Nanobody substitutions against a FimD/PapC C-terminal domain-containing protein

Target, a FimD/PapC C-terminal domain-containing protein from Enterobacteriaceae: MADFNTRVGRRVLMTLLYRGLPVPFGAEAKLKEGGSGIVGDDGQVYLTGVPEEGEISVAWSGAKQCTVHYHLAEQPEGASIIMQEEECH

Starting nanobody, numbered sequentially along the chain: QVQLVESGGGLVQAGGSLRLSCAASGRTFNIDAMGWFRQAPGKEREFVAVVFWGDGSTDYAHSVKGRFTISRDNAKNTVYLQMNSLKPEDTAVYYCAVFRKLRSGGYKLYWGQGTQVTVSS

Modelled complex:
Amino acid sequence: MADFNTRVGRRVLMTLLYRGLPVPFGAEAKLKEGGSGIVGDDGQVYLTGVPEEGEISVAWSGAKQCTVHYHLAEQPEGASIIMQEEECH
Amino acid sequence: QVQLVESGGGLVQAGGSLRLSCAASGRTFNIDAMGWFRQAPGKEREFVAVVFWGDGSTDYAHSVKGRFTISRDNAKNTVYLQMNSLKPEDTAVYYCAVFRKLRSGGYKLYWGQGTQVTVSS
């Protein structure tokens, strides 16, 4: 059994917005710590091992990129997946 | 590429039970997890429960722990949500979700159409 009590890292379903619009389908979101995900519909990306705060690099075709500086909202005990909207600059 | 069909919603009195089902079809290989989310009127969609395909581990939102149980049928790519001791605050549209791992190393999320659960006092 995986025991998450000895390590911090959250599961997060983020909605990424660039200039107020969803980041395009297919963009790659990368945590500074090494986890990654592919942005799906409506700017949504699922990431695991996410620290309570940090930086996500987002890139897509045409050399467009942006950076998310995030701080995860506090969650009640037992919340497994955090849902959070972030601006990507 | 993945179709999700939820069923089992309805009207129930507080204290009652319902069981939701969600069947995934189409490109259902490489499922990482399936889960349930809900959205009450005027509120944002929130996490309810998830089961991970790799090790079968589960997790729940704090508000439903001890009352809701997620389970899966491995052969049918189907997930269930048993909802016991229902409360009026559980009233919402319940959405099934599939988290599929792509060969590129990322994930793609698919949503069902939702099924209404209404809990009356």

All structures and effects on binding were computed, and none was measured by experiment.

Variant 1. D59I/L102I changed the binder's CDR2, where D59 hydrogen-bonded to and lay against target S80, and CDR3, where L102 rested on target I38. Weaker binding was computed for the pair, and the starting sequence remained the parent. No reliable pose emerged. Isoleucine cannot replace aspartate's side-chain hydrogen bond, a possible cost, though the two substitutions were not separated.

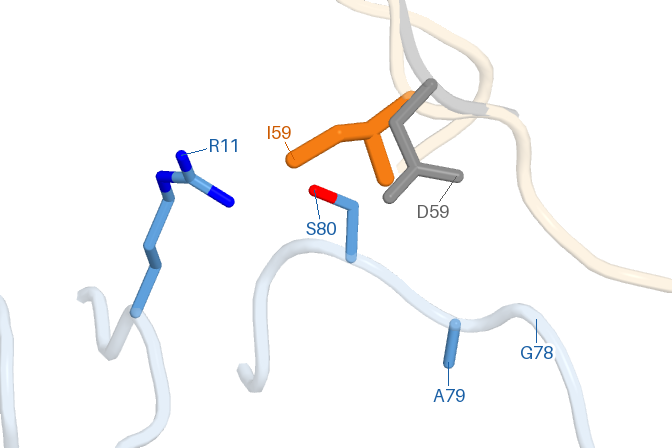
D59I laid onto the earlier design's pose near target R11, G78, A79 and S80, with the old side chain gray, the new one orange and target residues blue. Throughout, dashed lines are the polar contacts of just the one model drawn; the text counts only contacts that most of the models share.

Variant 2. F52W/K108P replaced CDR2 F52, which lay against target R11, and CDR3 K108, which touched target F25. The binder was predicted to bind less readily, and both were dropped. Its placement was uncertain. Tryptophan adds bulk and proline restricts the backbone, so either might have disturbed the fit.

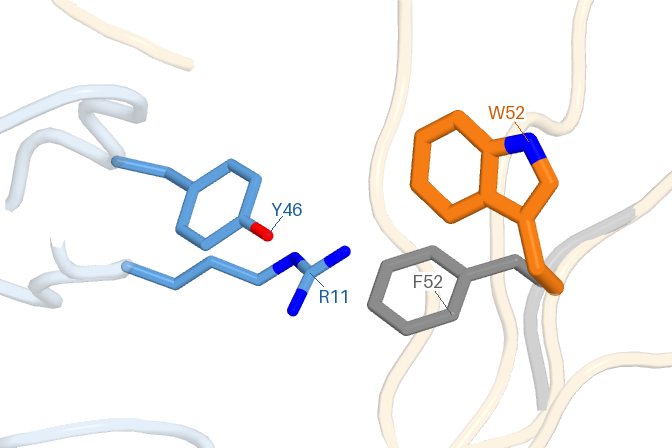
F52W laid onto the earlier design's pose near target R11 and Y46.

Variant 3. A33S/F52I/L109N involved CDR1 A33, which had no stable contact, F52 against target R11, and CDR3 L109 against target L13. For predicted binding, the set was highly beneficial, and it became the parent sequence. S33 hydrogen-bonded to target Y46, I52 still met R11, and N109 only grazed the target around L13 and Q44. Binder D32 gained a salt bridge to R11 and binder D59 engaged target A79, while binder H62 left target E77. The new polar contacts probably helped, but no single substitution could be credited.

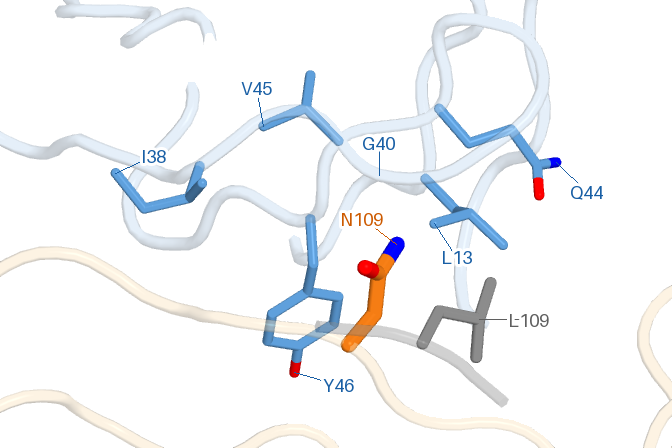
L109N beside target L13, I38, Q44, V45 and Y46.

Variant 4. I52E/Y107I altered I52, beside target R11, and CDR3 Y107, which paired backbone to backbone with target S36 and I38, covered Y46 and T48, and hydrogen-bonded to T48. The pair appeared unfavorable to modelled binding and was not kept. E52 formed a salt bridge with R11, but binder D32 lost its own, and binder D32 and S33 lost their hydrogen bonds to Y46. I107 kept the backbone pairing but left T48. The new acid may simply have displaced a better-placed one.

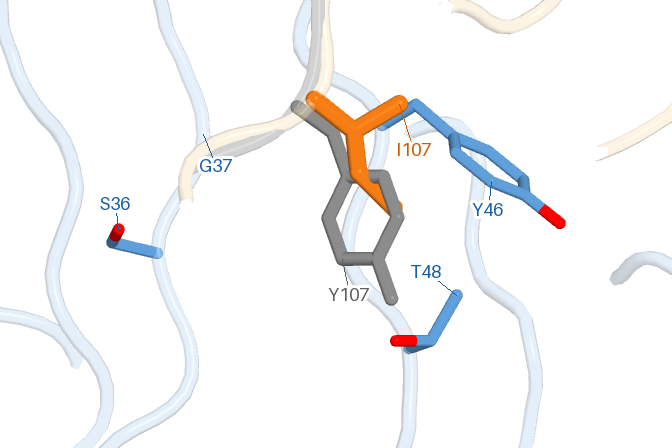
Y107I beside target S36, G37, Y46 and T48.

Variant 5. I52L/F99L changed I52, on target R11, and CDR3 F99, which sat among target L13, Y46 and I81. With both in place, the binder was expected to bind far worse, so the parent stood. No dependable complex was obtained. Leucine preserves hydrophobic character but not shape, suggesting that the branching at 52, the ring at 99, or both mattered.

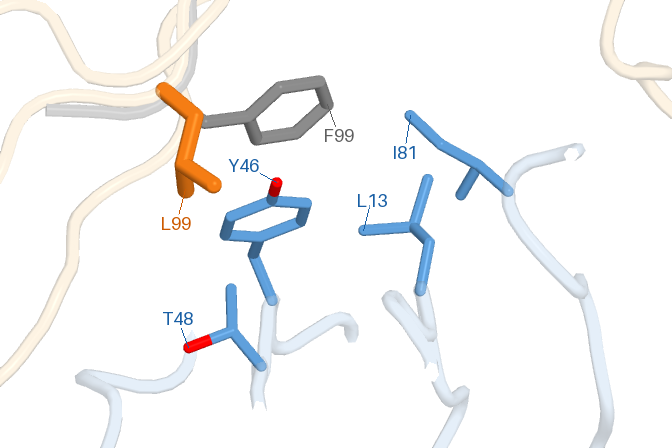
F99L laid onto the earlier design's pose near target L13, Y46, T48 and I81.

Variant 6. G54S/G106A replaced CDR2 G54, which had no persistent contact, and CDR3 G106, which brushed target S36 and G37. Tighter binding was computed, and this became the parent sequence. S54 still made no lasting contact, whereas A106 settled against target S36, G37 and I38. Its methyl group plausibly filled a small gap along this strand, although either glycine replacement could also have steadied its loop.

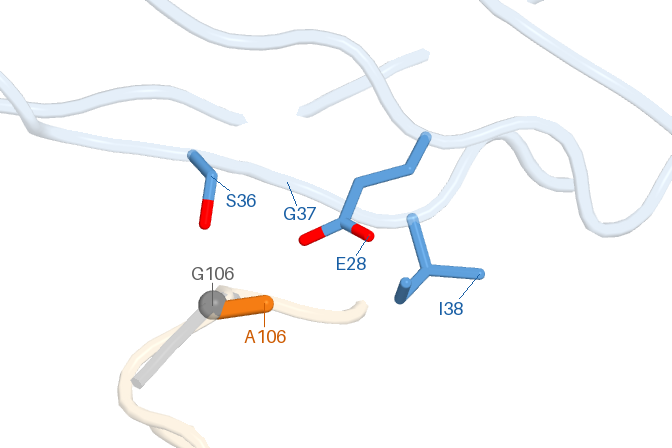
G106A beside target E28, S36, G37 and I38.

Variant 7. I52F/Y107F restored the original ring at 52, where isoleucine met target R11, and removed the hydroxyl of Y107, which hydrogen-bonded to target T48. The binder was predicted to bind much less readily, and the pair was discarded. F107 kept its backbone pairing and packing but lost that bond. F52 touched target R11 and S80, while binder D32 stopped packing against target Y46 and binder S33 lost its bond to it. The larger residue at 52 may have unsettled neighboring CDR1.

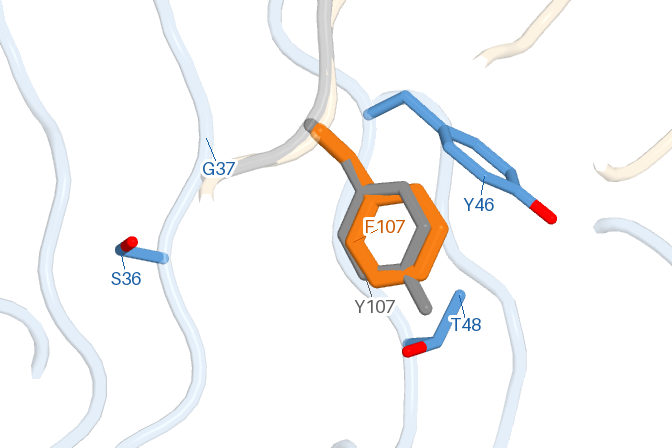
Y107F beside target S36, G37, Y46 and T48.

Variant 8. V50Y/G105W enlarged CDR2 V50, which rested on target I81, and CDR3 G105, which skimmed target S36. As far as predicted binding went, this was highly detrimental, and the parent was retained. Y50 reached target R11, S80 and I81, and W105 formed a backbone hydrogen bond with S36. However, binder F99 came off I81, and binder A106 off target S36 and G37. The added bulk apparently pushed established contacts apart.

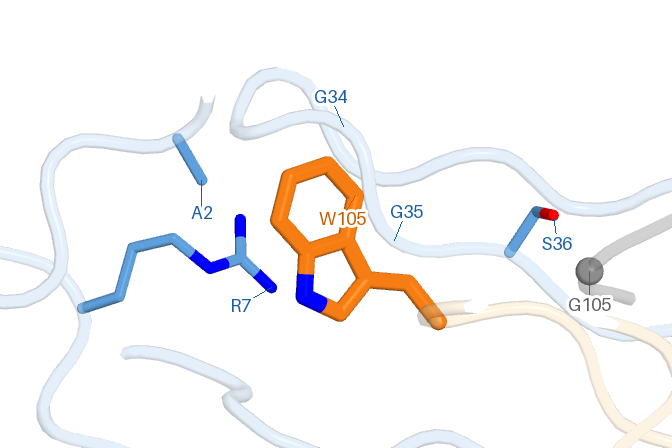
G105W near target G34, G35 and S36, with the old binder laid onto the new pose.

Variant 9. V50W/D59Y put aromatic rings into CDR2, where V50 touched target I81 and D59 hydrogen-bonded to target S80, including its backbone. The pair seemed very unfavorable to modelled binding and was not carried forward. The binder could not be placed with confidence. Crowding against this target loop and loss of the carboxylate were both possible causes.

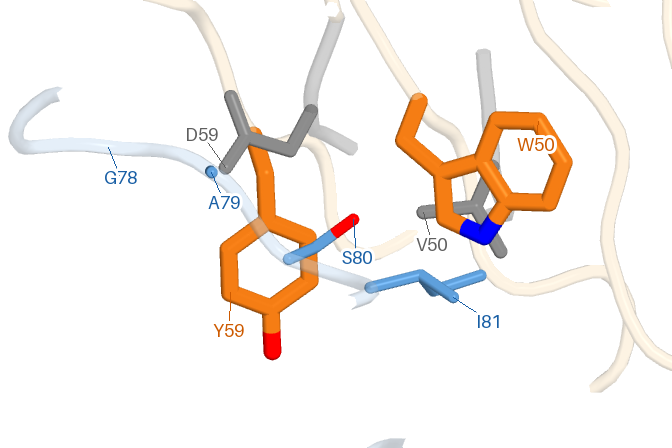
D59Y and V50W near target G78, A79, S80 and I81.

Variant 10. Y107R/N109A exchanged Y107, which lay over target Y46 and T48, and N109, which in this parent hydrogen-bonded to the backbone of target Q44. With these in place, the binder was expected to bind about the same, and the parent was unchanged. R107 reproduced the backbone pairing, the packing and the hydrogen bond to T48, presumably because arginine is also long, with a flat, polar end. A109 lost the Q44 bond and only brushed Y46. Binder K108 gained contact with target I38, while binder F99 left target L13.

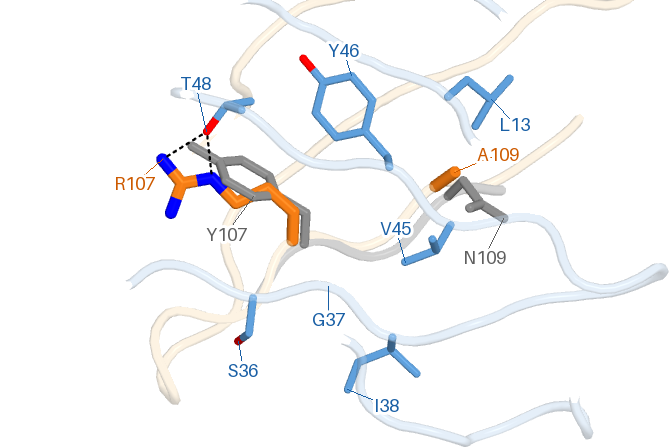
Y107R and N109A beside target L13, S36, I38, Y46 and T48.

Variant 11. S33A/L102W/G105N removed the S33 hydroxyl that bonded to target Y46 and enlarged L102 and G105, which lightly touched target I38 and S36, respectively. Weaker binding was computed, and none was kept. The pose shifted, with W102 against I38 and N105 hydrogen-bonding to S36 through its backbone. A33 scarcely reached Y46, binder D32 no longer packed against it, and binder A106 left target S36 and G37. The new CDR3 contacts apparently did not repay these losses.

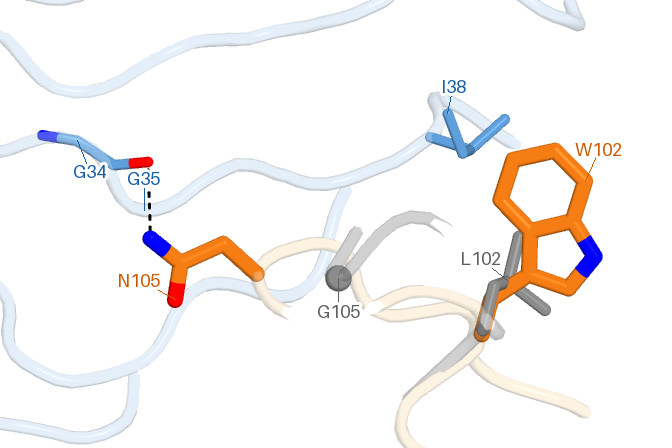
G105N and L102W near target G34, G35 and I38.

Variant 12. S33E/Y107D introduced acids at S33 and Y107, both of which contacted target Y46. The binder was predicted to bind far less readily, so the parent stood. No trustworthy pose was found. Burying charge beside Y46 could be costly, and aspartate is probably too short to cover the surface that tyrosine did.

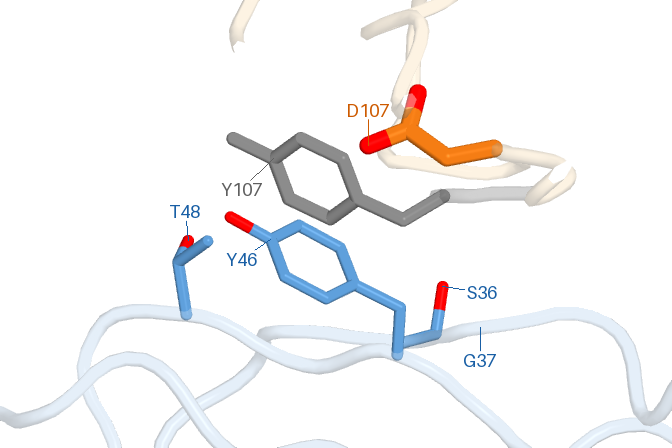
Y107D laid onto the earlier design's pose near target S36, G37, Y46 and T48.

Variant 13. Y107F/N109Q removed the hydroxyl bonded to target T48 and lengthened the amide bonded to the backbone of target Q44. For predicted binding, the pair was beneficial, and it became the parent sequence. F107 retained the backbone pairing and its packing on target Y46 and T48, Q109 kept the Q44 bond, and binder F99 left target L13. These contacts did not explain the gain. They did suggest that the T48 hydrogen bond was dispensable, making I52F the likelier liability in variant 7.

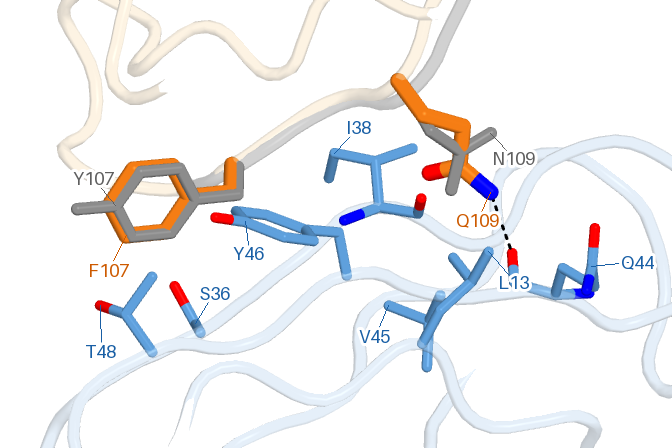
Y107F and N109Q beside target S36, I38, Q44, Y46 and T48.

Variant 14. D59G/F99L shortened D59, which lay along target G78, A79 and S80 and hydrogen-bonded to S80, and F99, which touched target Y46 and I81. The pair appeared unfavorable to modelled binding and was dropped. The binder adopted a different pose, with G59 just reaching target I81 and M83 and L99 against target T48. One or both of the original side chains probably helped fix its orientation.

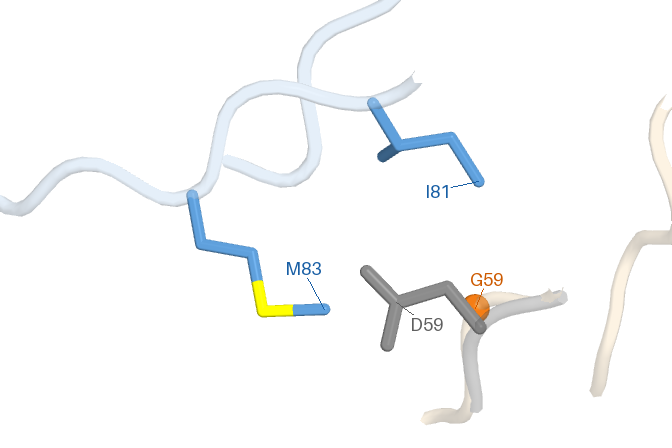
D59G near target I81 and M83, with the old binder laid onto the new pose.

Variant 15. N30G/S33A/Q109P changed CDR1 N30, which had no regular contact, S33, bonded to target Y46, and Q109, bonded to the backbone of target Q44. With all three in place, the binder was expected to bind much worse, and the parent was retained. G30 stayed clear of the target, A33 only grazed Y46, and P109 lay against Y46. Both hydrogen bonds were gone. Since alanine at 109 had been tolerated alongside Y107R, proline's backbone constraint may have mattered more than the missing Q44 bond.

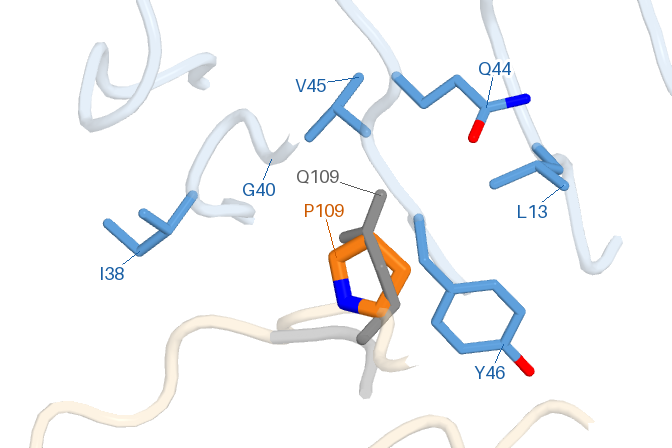
Q109P beside target L13, I38, Q44, V45 and Y46.

Variant 16. A106G/Q109P removed the methyl group lying against target S36, G37 and I38, along with the amide bonded to target Q44. Far weaker binding was computed, and neither was kept. G106 barely reached S36 and G37, and P109 rested on target L13. Binder F99, L102 and W111 gained contacts with target L13, I38 and Q44, respectively, evidently without compensating. Looser packing at 106 and a constrained CDR3 backbone were both plausible reasons.

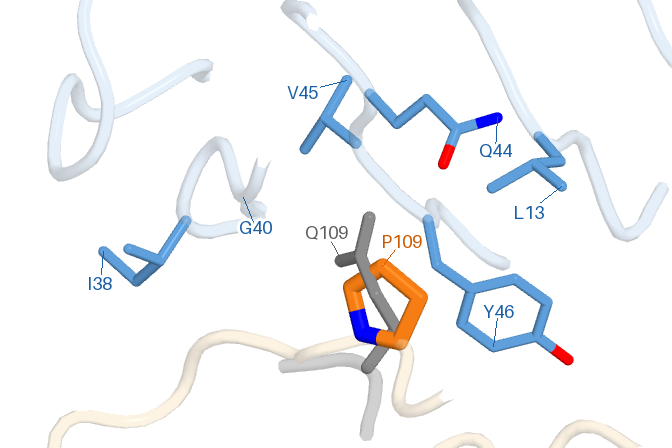
Q109P beside target L13, I38, G40, Q44 and Y46.

Variant 17. D32L/F99H replaced CDR1 D32, which formed a salt bridge with target R11 and both bonded to and packed against target Y46, and F99, which touched Y46 and target I81. The binder was predicted to bind much less readily, and the pair was discarded. Its position on the target was unresolved. Leucine cannot make aspartate's polar contacts, and histidine brings polarity to a hydrophobic patch, so either could have contributed.

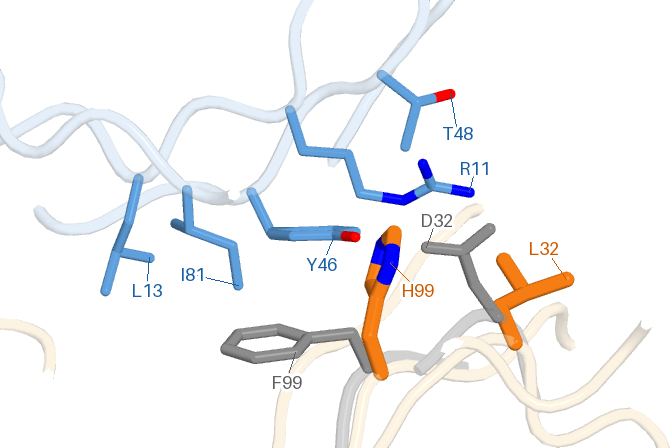
F99H and D32L laid onto the earlier design's pose near target R11, L13, Y46 and I81.

Variant 18. I52W/F99L enlarged the residue against target R11 and removed the ring against target Y46 and I81. In terms of predicted binding, this was strongly detrimental, and the parent stood. No convincing pose resulted. Each substitution echoed earlier losses, consistent with limited room at 52 and a need for phenylalanine at 99, though neither was tested alone.

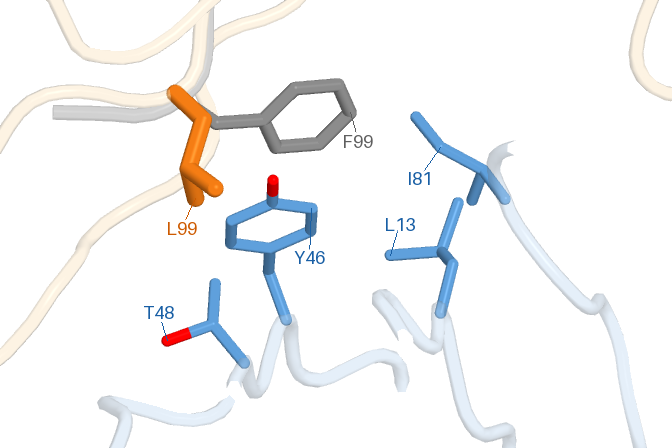
F99L laid onto the earlier design's pose near target L13, Y46, T48 and I81.

Variant 19. I52K/D59E placed a positive charge where I52 met target R11 and lengthened D59, which lay along target G78 to S80. The pair seemed highly unfavorable to modelled binding and was not adopted. K52 made no stable contact, possibly repelled by R11, and E59 left the loop to form a salt bridge with that arginine. Binder D32 lost its bridge, and binder D32 and S33 lost their hydrogen bonds to target Y46. As in variant 4, a second acid pairing with R11 apparently came at the expense of CDR1.

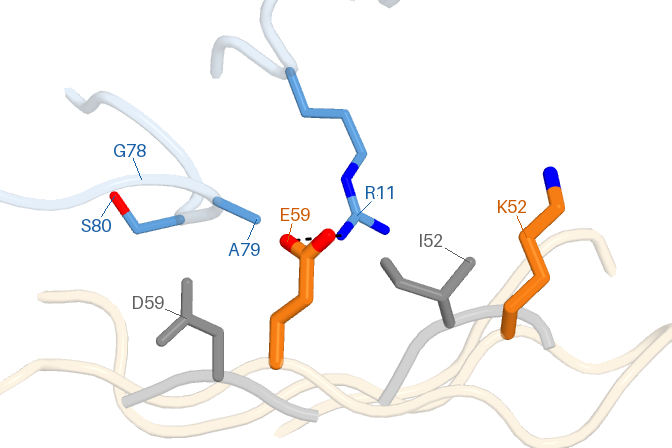
D59E and I52K near target R11, G78, A79 and S80.

The best design overall was variant 13, which differed from the start by A33S/F52I/G54S/G106A/Y107F/L109Q. It had a confidently modelled interface and was predicted to bind far better than the starting nanobody.

Final sequence: QVQLVESGGGLVQAGGSLRLSCAASGRTFNIDSMGWFRQAPGKEREFVAVVIWSDGSTDYAHSVKGRFTISRDNAKNTVYLQMNSLKPEDTAVYYCAVFRKLRSGAFKQYWGQGTQVTVSS

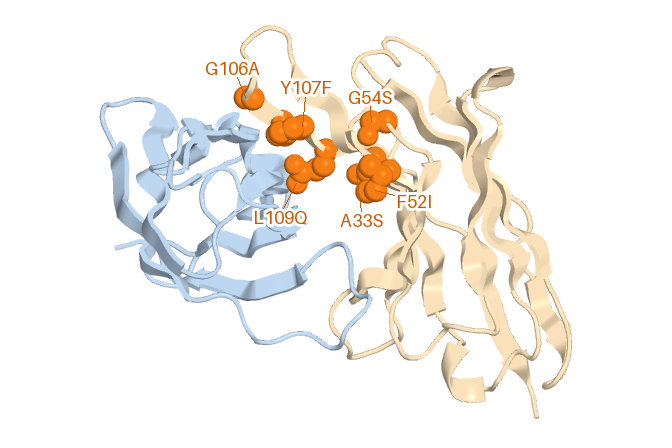
The whole final complex, with the target pale blue, the binder pale orange and side chains that differ from the start shown as orange spheres.

The predictions favored a binder that held target R11 and Y46 with short polar CDR1 side chains: D32 for the salt bridge, and both D32 and S33 for hydrogen bonds to Y46. Compact, branched I52 suited the space beside R11. Target L13, I81 and M83 called for hydrophobic partners, supplied between them by binder framework F37, F47 and W111, small V50, and F99, whose ring also met Y46. The target loop from E77 to S80 was held by the short acid D59 and by framework K65, which bonded to the E77 backbone.

In CDR3, the predictions favored alanine at 106 against target S36 to I38, and backbone pairing with that strand at 107. The side chain at 107 did best when it covered both target Y46 and T48, as phenylalanine, tyrosine and arginine did. An amide at 109 reached the backbone of target Q44, although alanine was tolerated in one combination.

Features to avoid, as predicted, were bulky rings at binder positions 50 and 52, charge at 52, acids competing with D32 for target R11, proline at 108 or 109, and replacement of D32, S33, D59 or F99. Because every variant combined substitutions, these preferences remained inferences about individual positions.